# Mutating a nanobody against an AhpD family protein

The target is an alkylhydroperoxidase AhpD family core domain-containing protein from Actinomycetes: MPETTFTDLTPKSAPVGSRRAMDATRQRLGFLPAAVARLAASPHTLEAFMRISAAFEATSLDPQARETVVFTVATRNRCHVCVAMHTRKLRALRADEALIAALREARPLPDERLEAVRVFTLRVLDRAGDVGQEALDAFAAHGYTSEQALEVVLGIGAYTLSTLANRLTGAPVDAELEACA

The starting binder is a nanobody (VHH): EVQLLESGGGLVQPGGSLRLSCAASGRTSSISGMGWFRQAPGKGREFVATILWKGGSTYYGDSVKGRFTISRDNSKNTAYLQMNSLRAEDTAVYYCAAIANFITPGGSRDMEVYWGQGTQVTVSS

Co-folded model of the target and the binder:
């Protein structure tokens, strides 16, 4: 058997503990992303990502605010797979293409409230959470709560895990995502 | 630099009304919204209301929603806070805040908040 560091595992070739999450992902998306197939080498890591990303999706942040956090982390970490996957997600939600373009290009956003999320997310990343009171005040002035400030941190954690893992494993952009690449 | 001139505070009975105003001067072209925070003695600063210039979106803290209305003068960098059905727990110093957008020397976007001097509102029976 040739030795490689990271390969696209299948439900049969992966550790048994990854199989359920791999099958669920295939059913939800209609294909098994290479990112998940490679992450499956660690059942604990795959399960942790599934749990933390589900928790993020359940937060009080609105869907476009959540995607703003994700794109900010993904572009910062140069994870092309994450950018493609979440471009597909925003298009399925019928988001404005001007917003999608700005997110993909890490440019200021046309919606000021979403721009406040992007700026806050960058400040958390740049200062390792020590954002200062001025950043908290600016975030609050756009109608976000202290609960939502912590929910941004939750999203940063979830998508730092996946973006770093995708870069580490060299996960490619799947053929199913080519239109969103 | 942005400077904020506040007015309109005072003493009022429970159930009464007050109207605060805040006018921005100086480098106002960077201002993208205005609002109020408040601070009661021994408490942290609490968000009250904001109005954003683009789109006119308004946001309110849960404790004031339905009782307070924020608005702006279309021709001026001035915001108004109409405070109705006032309660004893609304007693605080109210600070006008102006949200400003700017580009850092490194080319990144940042947001800054400018503060007024504060206006006392006292609701007392």
């Amino acid at each position: 058997m040739p030795e490689t560091t990271f390969t696209d595992l299948t439900p049969k070739s992966a550790p048994v503990g990854s199989r359920r999450a791999m099958d669920a992902t295939r059913q939800r998306l209609g294909f098994l992303p290479a990112a998940v197939a490679r992450l499956a080498a660690s059942p604990h890591t795959l399960e942790a990502f599934m749990r933390i990303s589900a928790a993020f999706e359940a937060t009080s942040l609105d869907p476009q605010a959540r995607e703003t956090v994700v794109f900010t982390v993904a572009t910062r970490n140069r994870c092309h797979v994450c950018v493609a996957m979440h471009t597909r997600k925003l298009r399925a939600l019928r988001a404005d293409e001007a917003l999608i373009a700005a997110l993909r290009e890490a440019r200021p956003l046309p919606d000021e409230r979403l721009e406040a999320v992007r700026v806050f997310t960058l400040r958390v990343l740049d200062r390792a959470g020590d954002v200062g009171q001025e950043a908290l005040d600016a975030f609050a002035a756009h109608g976000y709560t202290s609960e939502q400030a912590l929910e941004v941190v939750l999203g940063i954690g979830a998508y730092t895990l996946s973006t770093l893992a995708n870069r580490l494993t060299g996960a490619p952009v799947d053929a199913e995502l080519e239109a969103c690449a | 630099e942005v400077q904020l001139l506040e007015s309109g505070g005072g003493l009022v009975q429970p159930g009464g009304s007050l109207r605060l105003s805040c006018a921005a001067s100086g480098r106002t072209s960077s201002i993208s919204g205005m609002g109020w925070f408040r601070q009661a003695p021994g408490k942290g600063r609490e968000f009250v209301a904001t109005i954003l210039w683009k789109g006119g979106s308004t946001y309110y803290g849960d404790s004031v929603k339905g009782r307070f209305t924020i608005s702006r003068d279309n021709s001026k960098n001035t915001a108004y806070l109409q405070m109705n059905s006032l309660r004893a727990e609304d007693t605080a110093v109210y600070y006008c805040a102006a949200i400003a957008n700017f580009i850092t020397p490194g080319g990144s976007r940042d947001m800054e908040v400018y503060w007024g001097q504060g206006t006392q509102v006292t609701v007392s029976s």

The site is mostly helical. One stretch of the target supplies Glu112, Arg113, Glu115, Ala116, Val119 and Arg123, and another supplies Glu134, Asp137, Ala138, Ala140, Ala141 and His142, with Pro110 and Gly143 in adjoining loops. Numbering is sequential along each chain, not an antibody scheme, and both chains start with a Glu112.

All structures and outcomes here are computational predictions, and none has been measured. Each round mutates the nanobody and compares it with the reference, the best design so far.

## Round 1: Met111→Arg

Met111, in CDR3, rests against the target's Glu115, Ala116 and His142. Arginine scores below the reference and yields no reliable pose. Despite the nearby glutamate, this partly nonpolar patch probably accommodates a charge poorly.

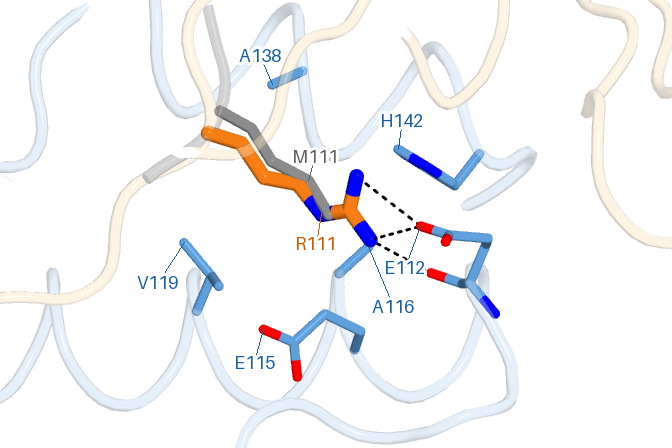
Met111→Arg near the target's Glu115, Ala116 and His142, with the old side chain gray, the new one orange and target residues blue. Dashes in these pictures mark polar contacts in a single prediction; the discussion ignores those that don't recur across predictions.

## Round 2: Val113→Tyr

CDR3's Val113 lies on the target's Asp137 and Ala138. With tyrosine the design scores below the reference, and its placement becomes uncertain. A rigid ring may be too bulky this close to the helix.

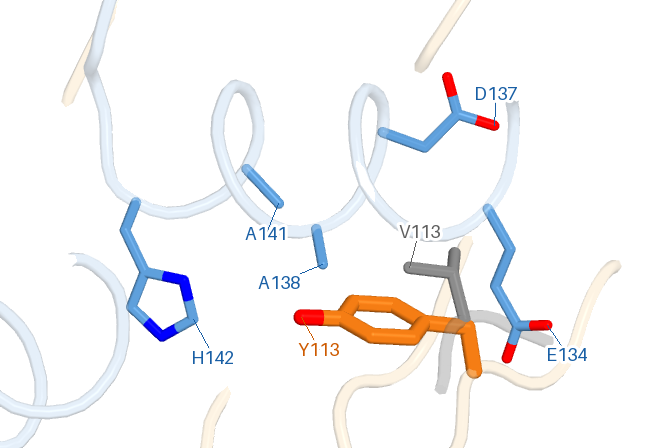
Val113→Tyr beside the target's Asp137 and Ala138.

## Round 3: Glu112→Tyr

The binder's Glu112, also in CDR3, sits near a like charge, the target's Glu134. Tyrosine scores below the reference, with no dependable pose. Simply removing the negative charge appears insufficient.

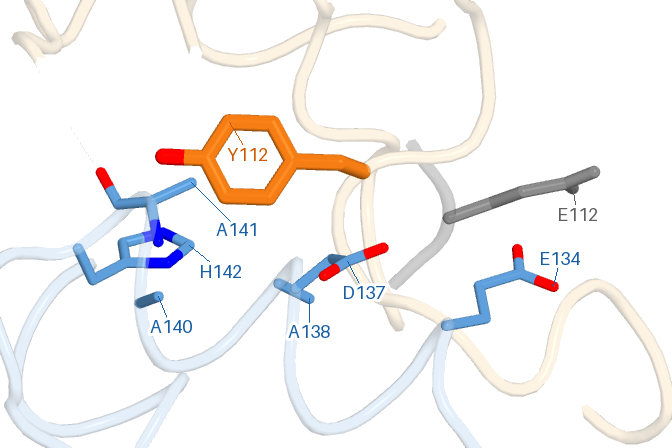
Glu112→Tyr, overlaid on the earlier design's pose, near the target's Glu134 and Asp137.

## Round 4: Glu112→Lys

The same binder glutamate facing the target's Glu134 now has its charge reversed. This scores above the reference and replaces it.

Lys112 only grazes Glu134, but turning repulsion into attraction plausibly helps. Elsewhere, the binder's Lys54 gains contact with the target's Glu112, while Ser32 loses its hydrogen bond to that residue. The binder's Phe47 and Tyr59 also let go of the target's Ala140 and Gly143, respectively.

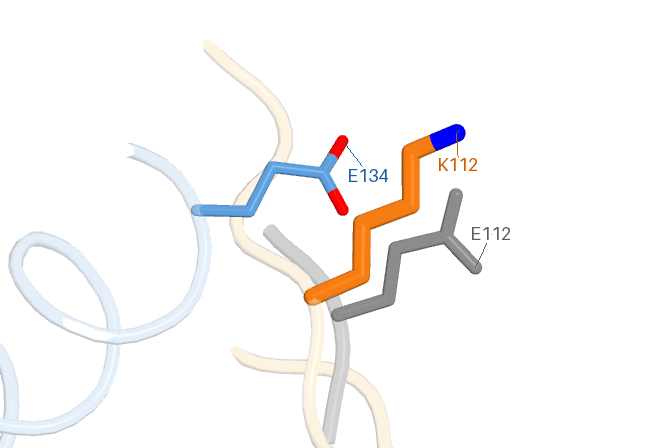
Glu112→Lys opposite the target's Glu134.

## Round 5: Val113→Met

Methionine replaces the valine lying on the target's Asp137 and Ala138. The result is about level with the reference, so valine stays. Met113 keeps both contacts and reaches the target's Glu134, adding a backbone hydrogen bond. A flexible chain seems to fit where a ring does not, without any net benefit.

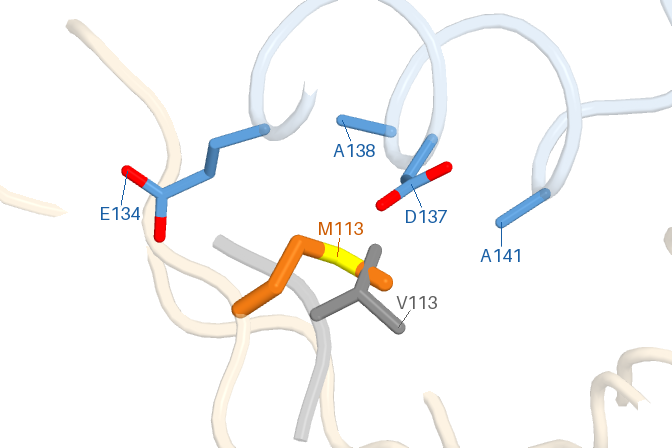
Val113→Met with the target's Glu134, Asp137 and Ala138.

## Round 6: Ser32→Asn + Lys112→Thr

Ser32 in CDR1 just brushes the target's Glu112, as the binder's Lys112 does the target's Glu134. The pair scores far below the reference, and no convincing pose emerges. Losing the positive charge may contribute, but the two effects cannot be separated.

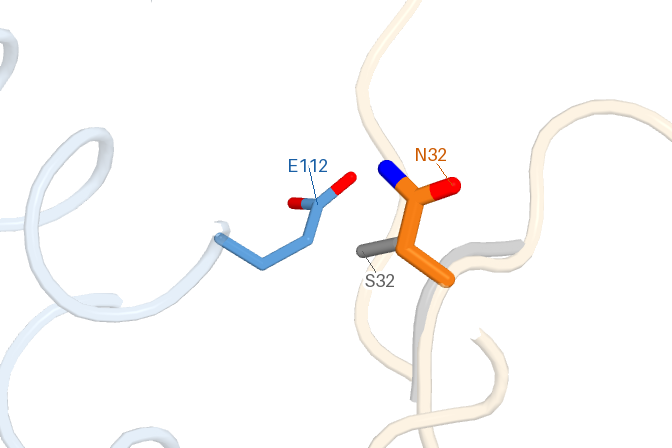
Ser32→Asn, overlaid on the earlier design's pose, beside the target's Glu112.

## Round 7: Tyr59→Leu + Asn101→Asp

Tyr59 in CDR2 leans on the target's Arg113, and Asn101 in CDR3 hardly reaches the target's Glu112. This variant scores above the reference, and both mutations carry forward.

Leu59 touches Arg113 and His142, while Asp101 has no stable partner. The binder's Lys54 gains a backbone hydrogen bond to the target's Glu112, and its Arg109 a salt bridge to Glu115. Leucine may fit more snugly, though neither mutation is tested alone.

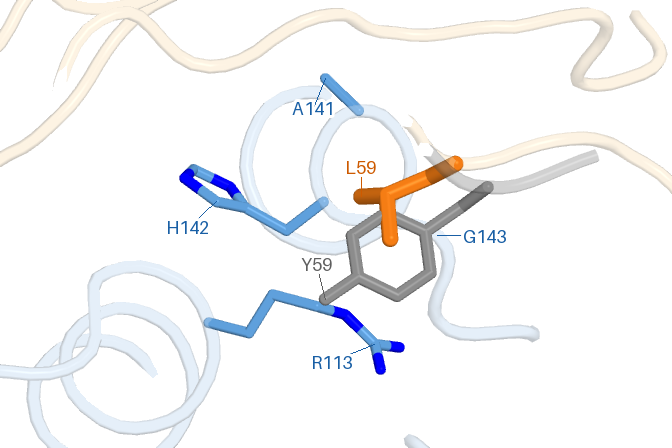
Tyr59→Leu near the target's Arg113 and His142.

## Round 8: Lys112→Arg

In the current reference, the binder's Lys112 lies against the target's Glu134 and forms a salt bridge with it. Arginine scores below lysine. The bridge survives but the packing does not, suggesting that shape matters alongside charge.

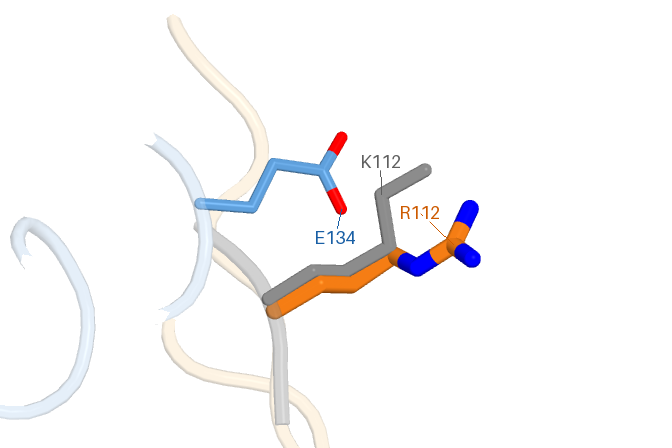
Lys112→Arg facing the target's Glu134.

## Round 9: Met111→Glu

Here an acid replaces the methionine covering the target's Glu115, Ala116 and His142. It scores far below the reference.

Glu111 hydrogen-bonds to His142 but leaves the other two, and the binder's Leu52 and Leu59 both lose His142. One hydrogen bond probably cannot repay the lost nonpolar contact, especially with a negative charge near Glu115.

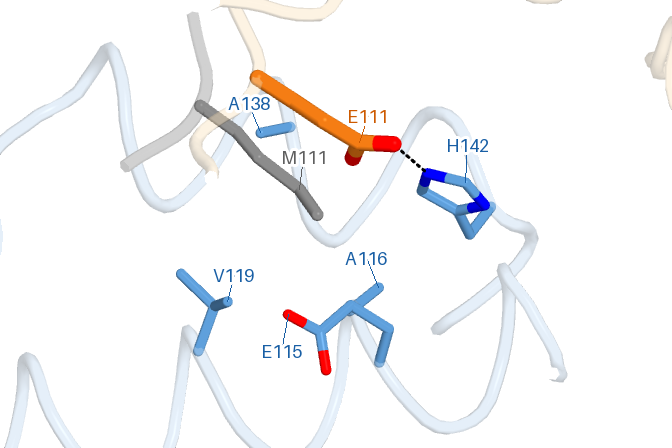
Met111→Glu among the target's Glu115, Ala116 and His142.

## Round 10: Leu59→Tyr + Met111→Leu

Leu59 contacts the target's Arg113 and His142, and Met111 its Glu115, Ala116 and His142. Together the mutations score far below the reference, leaving no trustworthy pose. Both alter the packing around His142, so either could be responsible.

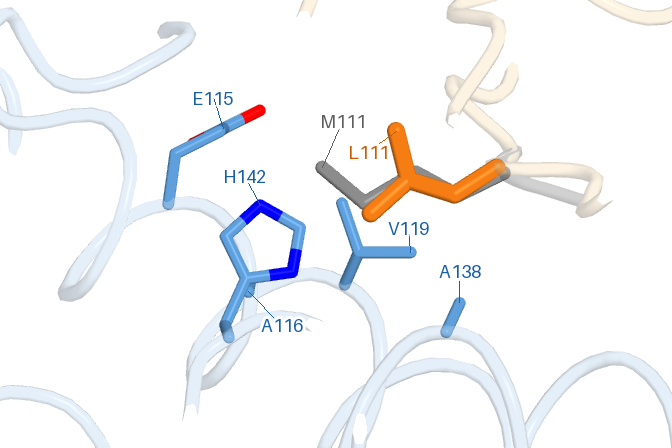
Met111→Leu near the target's Glu115, Ala116 and His142.

## Round 11: Leu59→Tyr + Asp110→Ser

Tyrosine again replaces the leucine on the target's Arg113 and His142, while serine replaces CDR3's Asp110, which forms a salt bridge with the target's Arg123. The combination scores below the reference. Tyr59 retains only Arg113, and Ser110 finds no lasting contact. Both losses plausibly count.

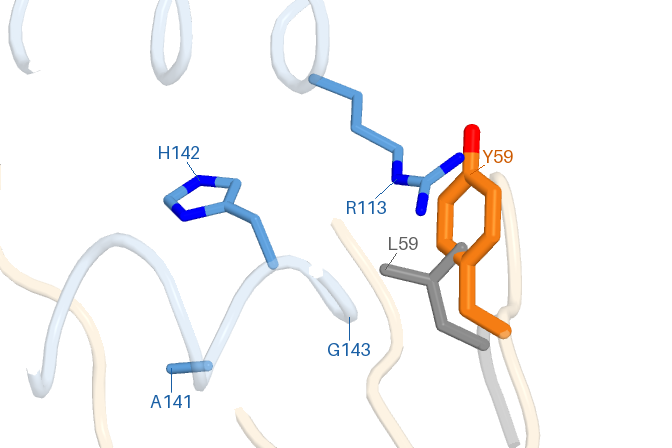
Leu59→Tyr beside the target's Arg113 and His142.

## Round 12: Leu52→Asn

CDR2's Leu52 nestles against the target's Glu112 and His142. Asparagine scores far below it and gives no reliable pose. The two side chains are similar in size, so the loss of hydrophobic character is the likely cause.

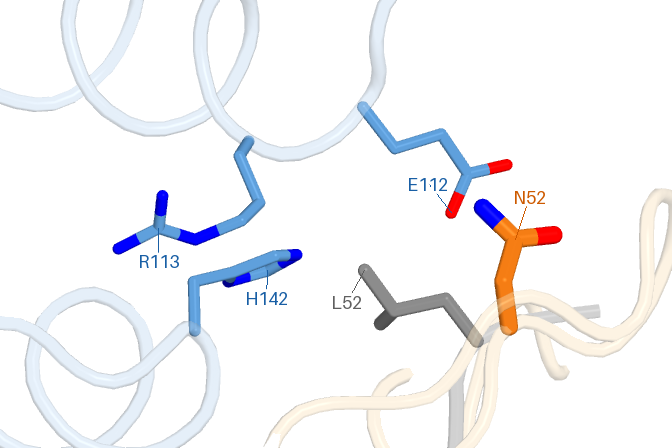
Leu52→Asn near the target's Glu112 and His142.

## Round 13: Lys112→Asn

This round changes only the binder lysine paired with the target's Glu134. The design scores far below the reference, and its pose is unresolved. Short, neutral asparagine presumably supplies neither the reach nor the attraction.

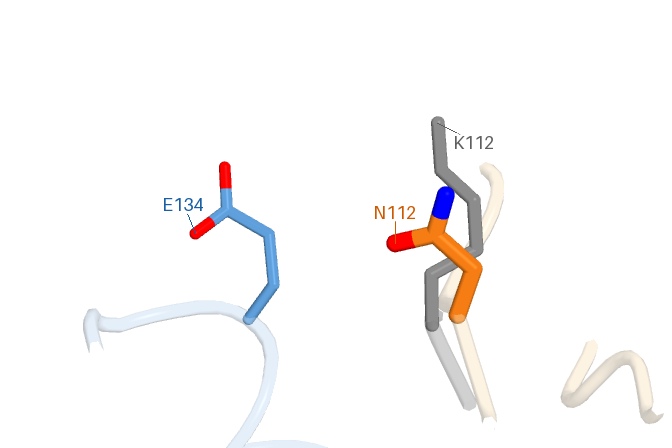
Lys112→Asn opposite the target's Glu134.

## Round 14: Leu52→His + Leu59→Gln

Both leucines touch the target's His142, with Leu52 also on its Glu112 and Leu59 on its Arg113. The polar pair scores far below the reference.

His52 keeps both partners and hydrogen-bonds to each, but Gln59 loses His142, and the binder's Lys54 loses the target's Glu112. The new bonds may not cover the cost of burying polar groups.

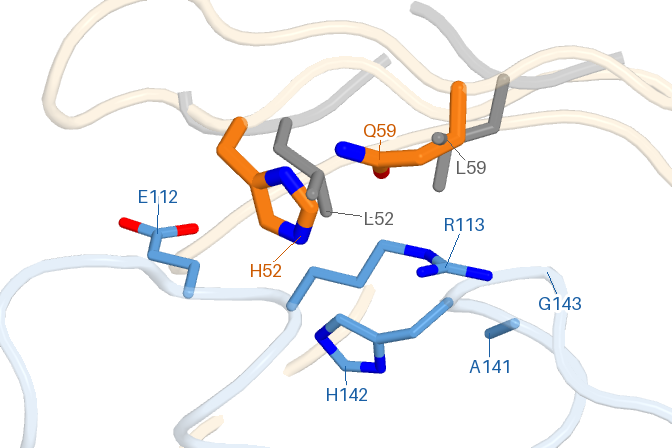
Leu52→His + Leu59→Gln around the target's Glu112, Arg113 and His142.

## Round 15: Arg109→Lys + Met111→Phe

CDR3's Arg109 forms a salt bridge with the target's Glu115 and touches Val119, while Met111 covers Glu115, Ala116 and His142. The variant scores above the reference and takes its place.

Phe111 keeps methionine's contacts and adds the target's Glu112 and Val119. Lys109 touches Glu115 without a salt bridge. The binder's Ser32 regains its hydrogen bond to the target's Glu112, although Lys54 loses that residue and Asp101 now sits near its like charge. The ring's wider coverage is an appealing explanation, but the lysine may contribute too.

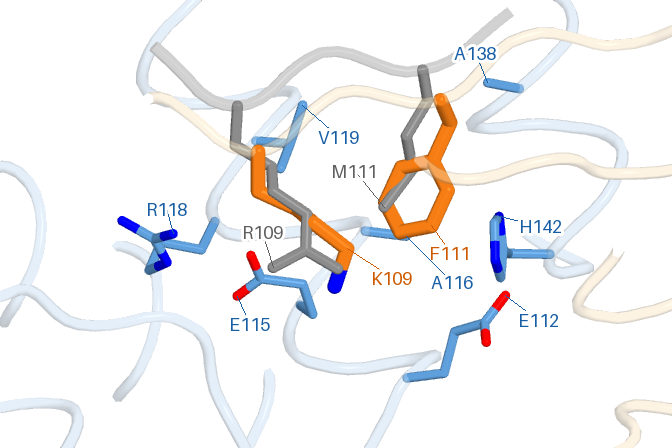
Arg109→Lys + Met111→Phe with the target's Glu112, Glu115, Ala116, Val119 and His142.

## Round 16: Ser32→Asp + Leu52→Phe

Ser32 hydrogen-bonds to the target's Glu112, and Leu52 touches both that glutamate and His142. These mutations score far below the reference.

Asp32 makes no steady contact, while Phe52 keeps leucine's partners. The binder's Phe111 shifts from the target's Glu112 to Ala138, and Lys54 loses its hydrogen bond to the target's Pro110 backbone. Charge repulsion, crowding or both could be involved.

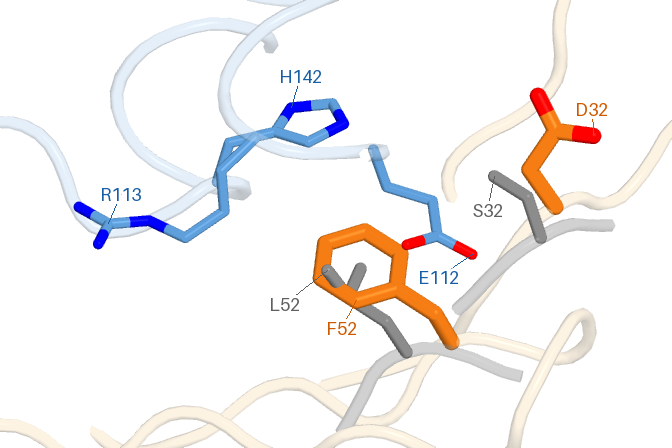
Ser32→Asp + Leu52→Phe near the target's Glu112 and His142.

## Round 17: Leu59→Met

Methionine replaces the leucine against the target's Arg113 and His142. The two score about the same, and leucine stays. Met59 keeps both contacts and adds Gly143, so either aliphatic chain seems adequate.

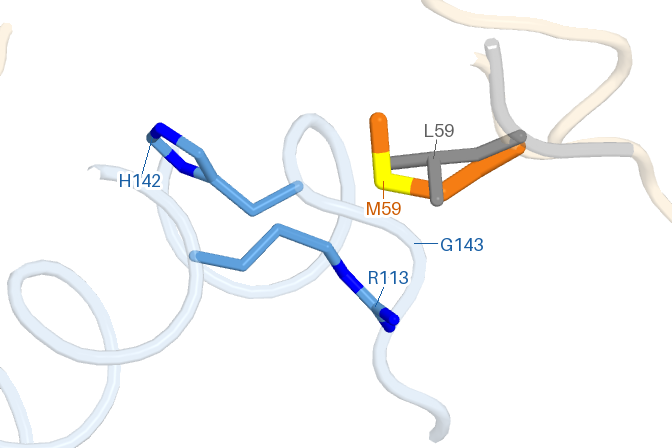
Leu59→Met with the target's Arg113, His142 and Gly143.

## Round 18: Phe111→Leu

Phe111 spans the target's Glu112, Glu115, Ala116, Val119 and His142. Leucine scores far below the reference.

Leu111 keeps Ala116 and Val119 and picks up Ala138, but loses His142 and both glutamates. A new salt bridge from the binder's Lys109 to Glu115 does not compensate. Hydrophobicity alone appears insufficient without the length or breadth to reach His142.

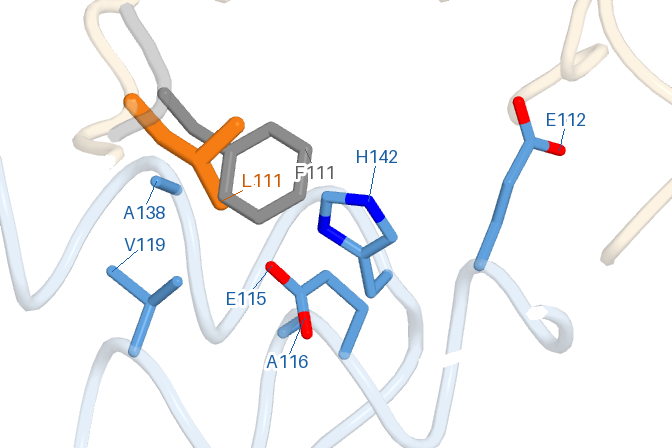
Phe111→Leu among the target's Ala116, Val119, Ala138 and His142.

## What this target wants

The best design comes from round 15 and carries Tyr59→Leu + Asn101→Asp + Arg109→Lys + Met111→Phe + Glu112→Lys. It scores far above the start, with a confidently predicted interface.

Its sequence is: EVQLLESGGGLVQPGGSLRLSCAASGRTSSISGMGWFRQAPGKGREFVATILWKGGSTLYGDSVKGRFTISRDNSKNTAYLQMNSLRAEDTAVYYCAAIADFITPGGSKDFKVYWGQGTQVTVSS

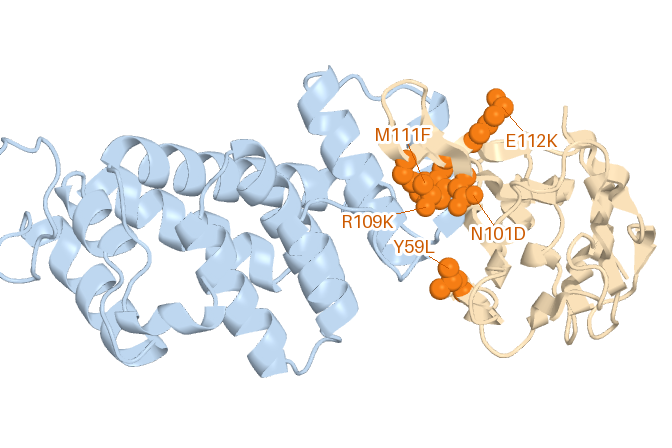
The final complex, with the target pale blue, the binder pale orange and side chains that differ from the start as orange spheres.

The predictions favor nonpolar packing around the target's His142, supplied by the binder's Leu52, Leu59, Ile99 and Phe111. Position 111 suits a broad hydrophobic side chain that also reaches Ala116 and Val119. Position 52 does best with leucine, and 59 accepts leucine or methionine. Against the target's Asp137 and Ala138, position 113 takes valine or methionine.

Among the polar positions, lysine is favored at binder position 112 near the target's Glu134, although that pairing is not a steady contact in the final model. The best design also keeps hydrogen bonds from Ser32 to the target's Glu112 and from Thr50 and Lys54 to the target's backbone, plus Asp110's salt bridge to Arg123. None of these is tested alone, and neither are Asp101 and Lys109.

The predictions argue against charged residues or leucine at binder position 111, polar residues at 52, tyrosine at 113, and acidic or neutral replacements for Lys112. In these models, extra hydrogen bonds do not make up for weaker nonpolar packing around His142.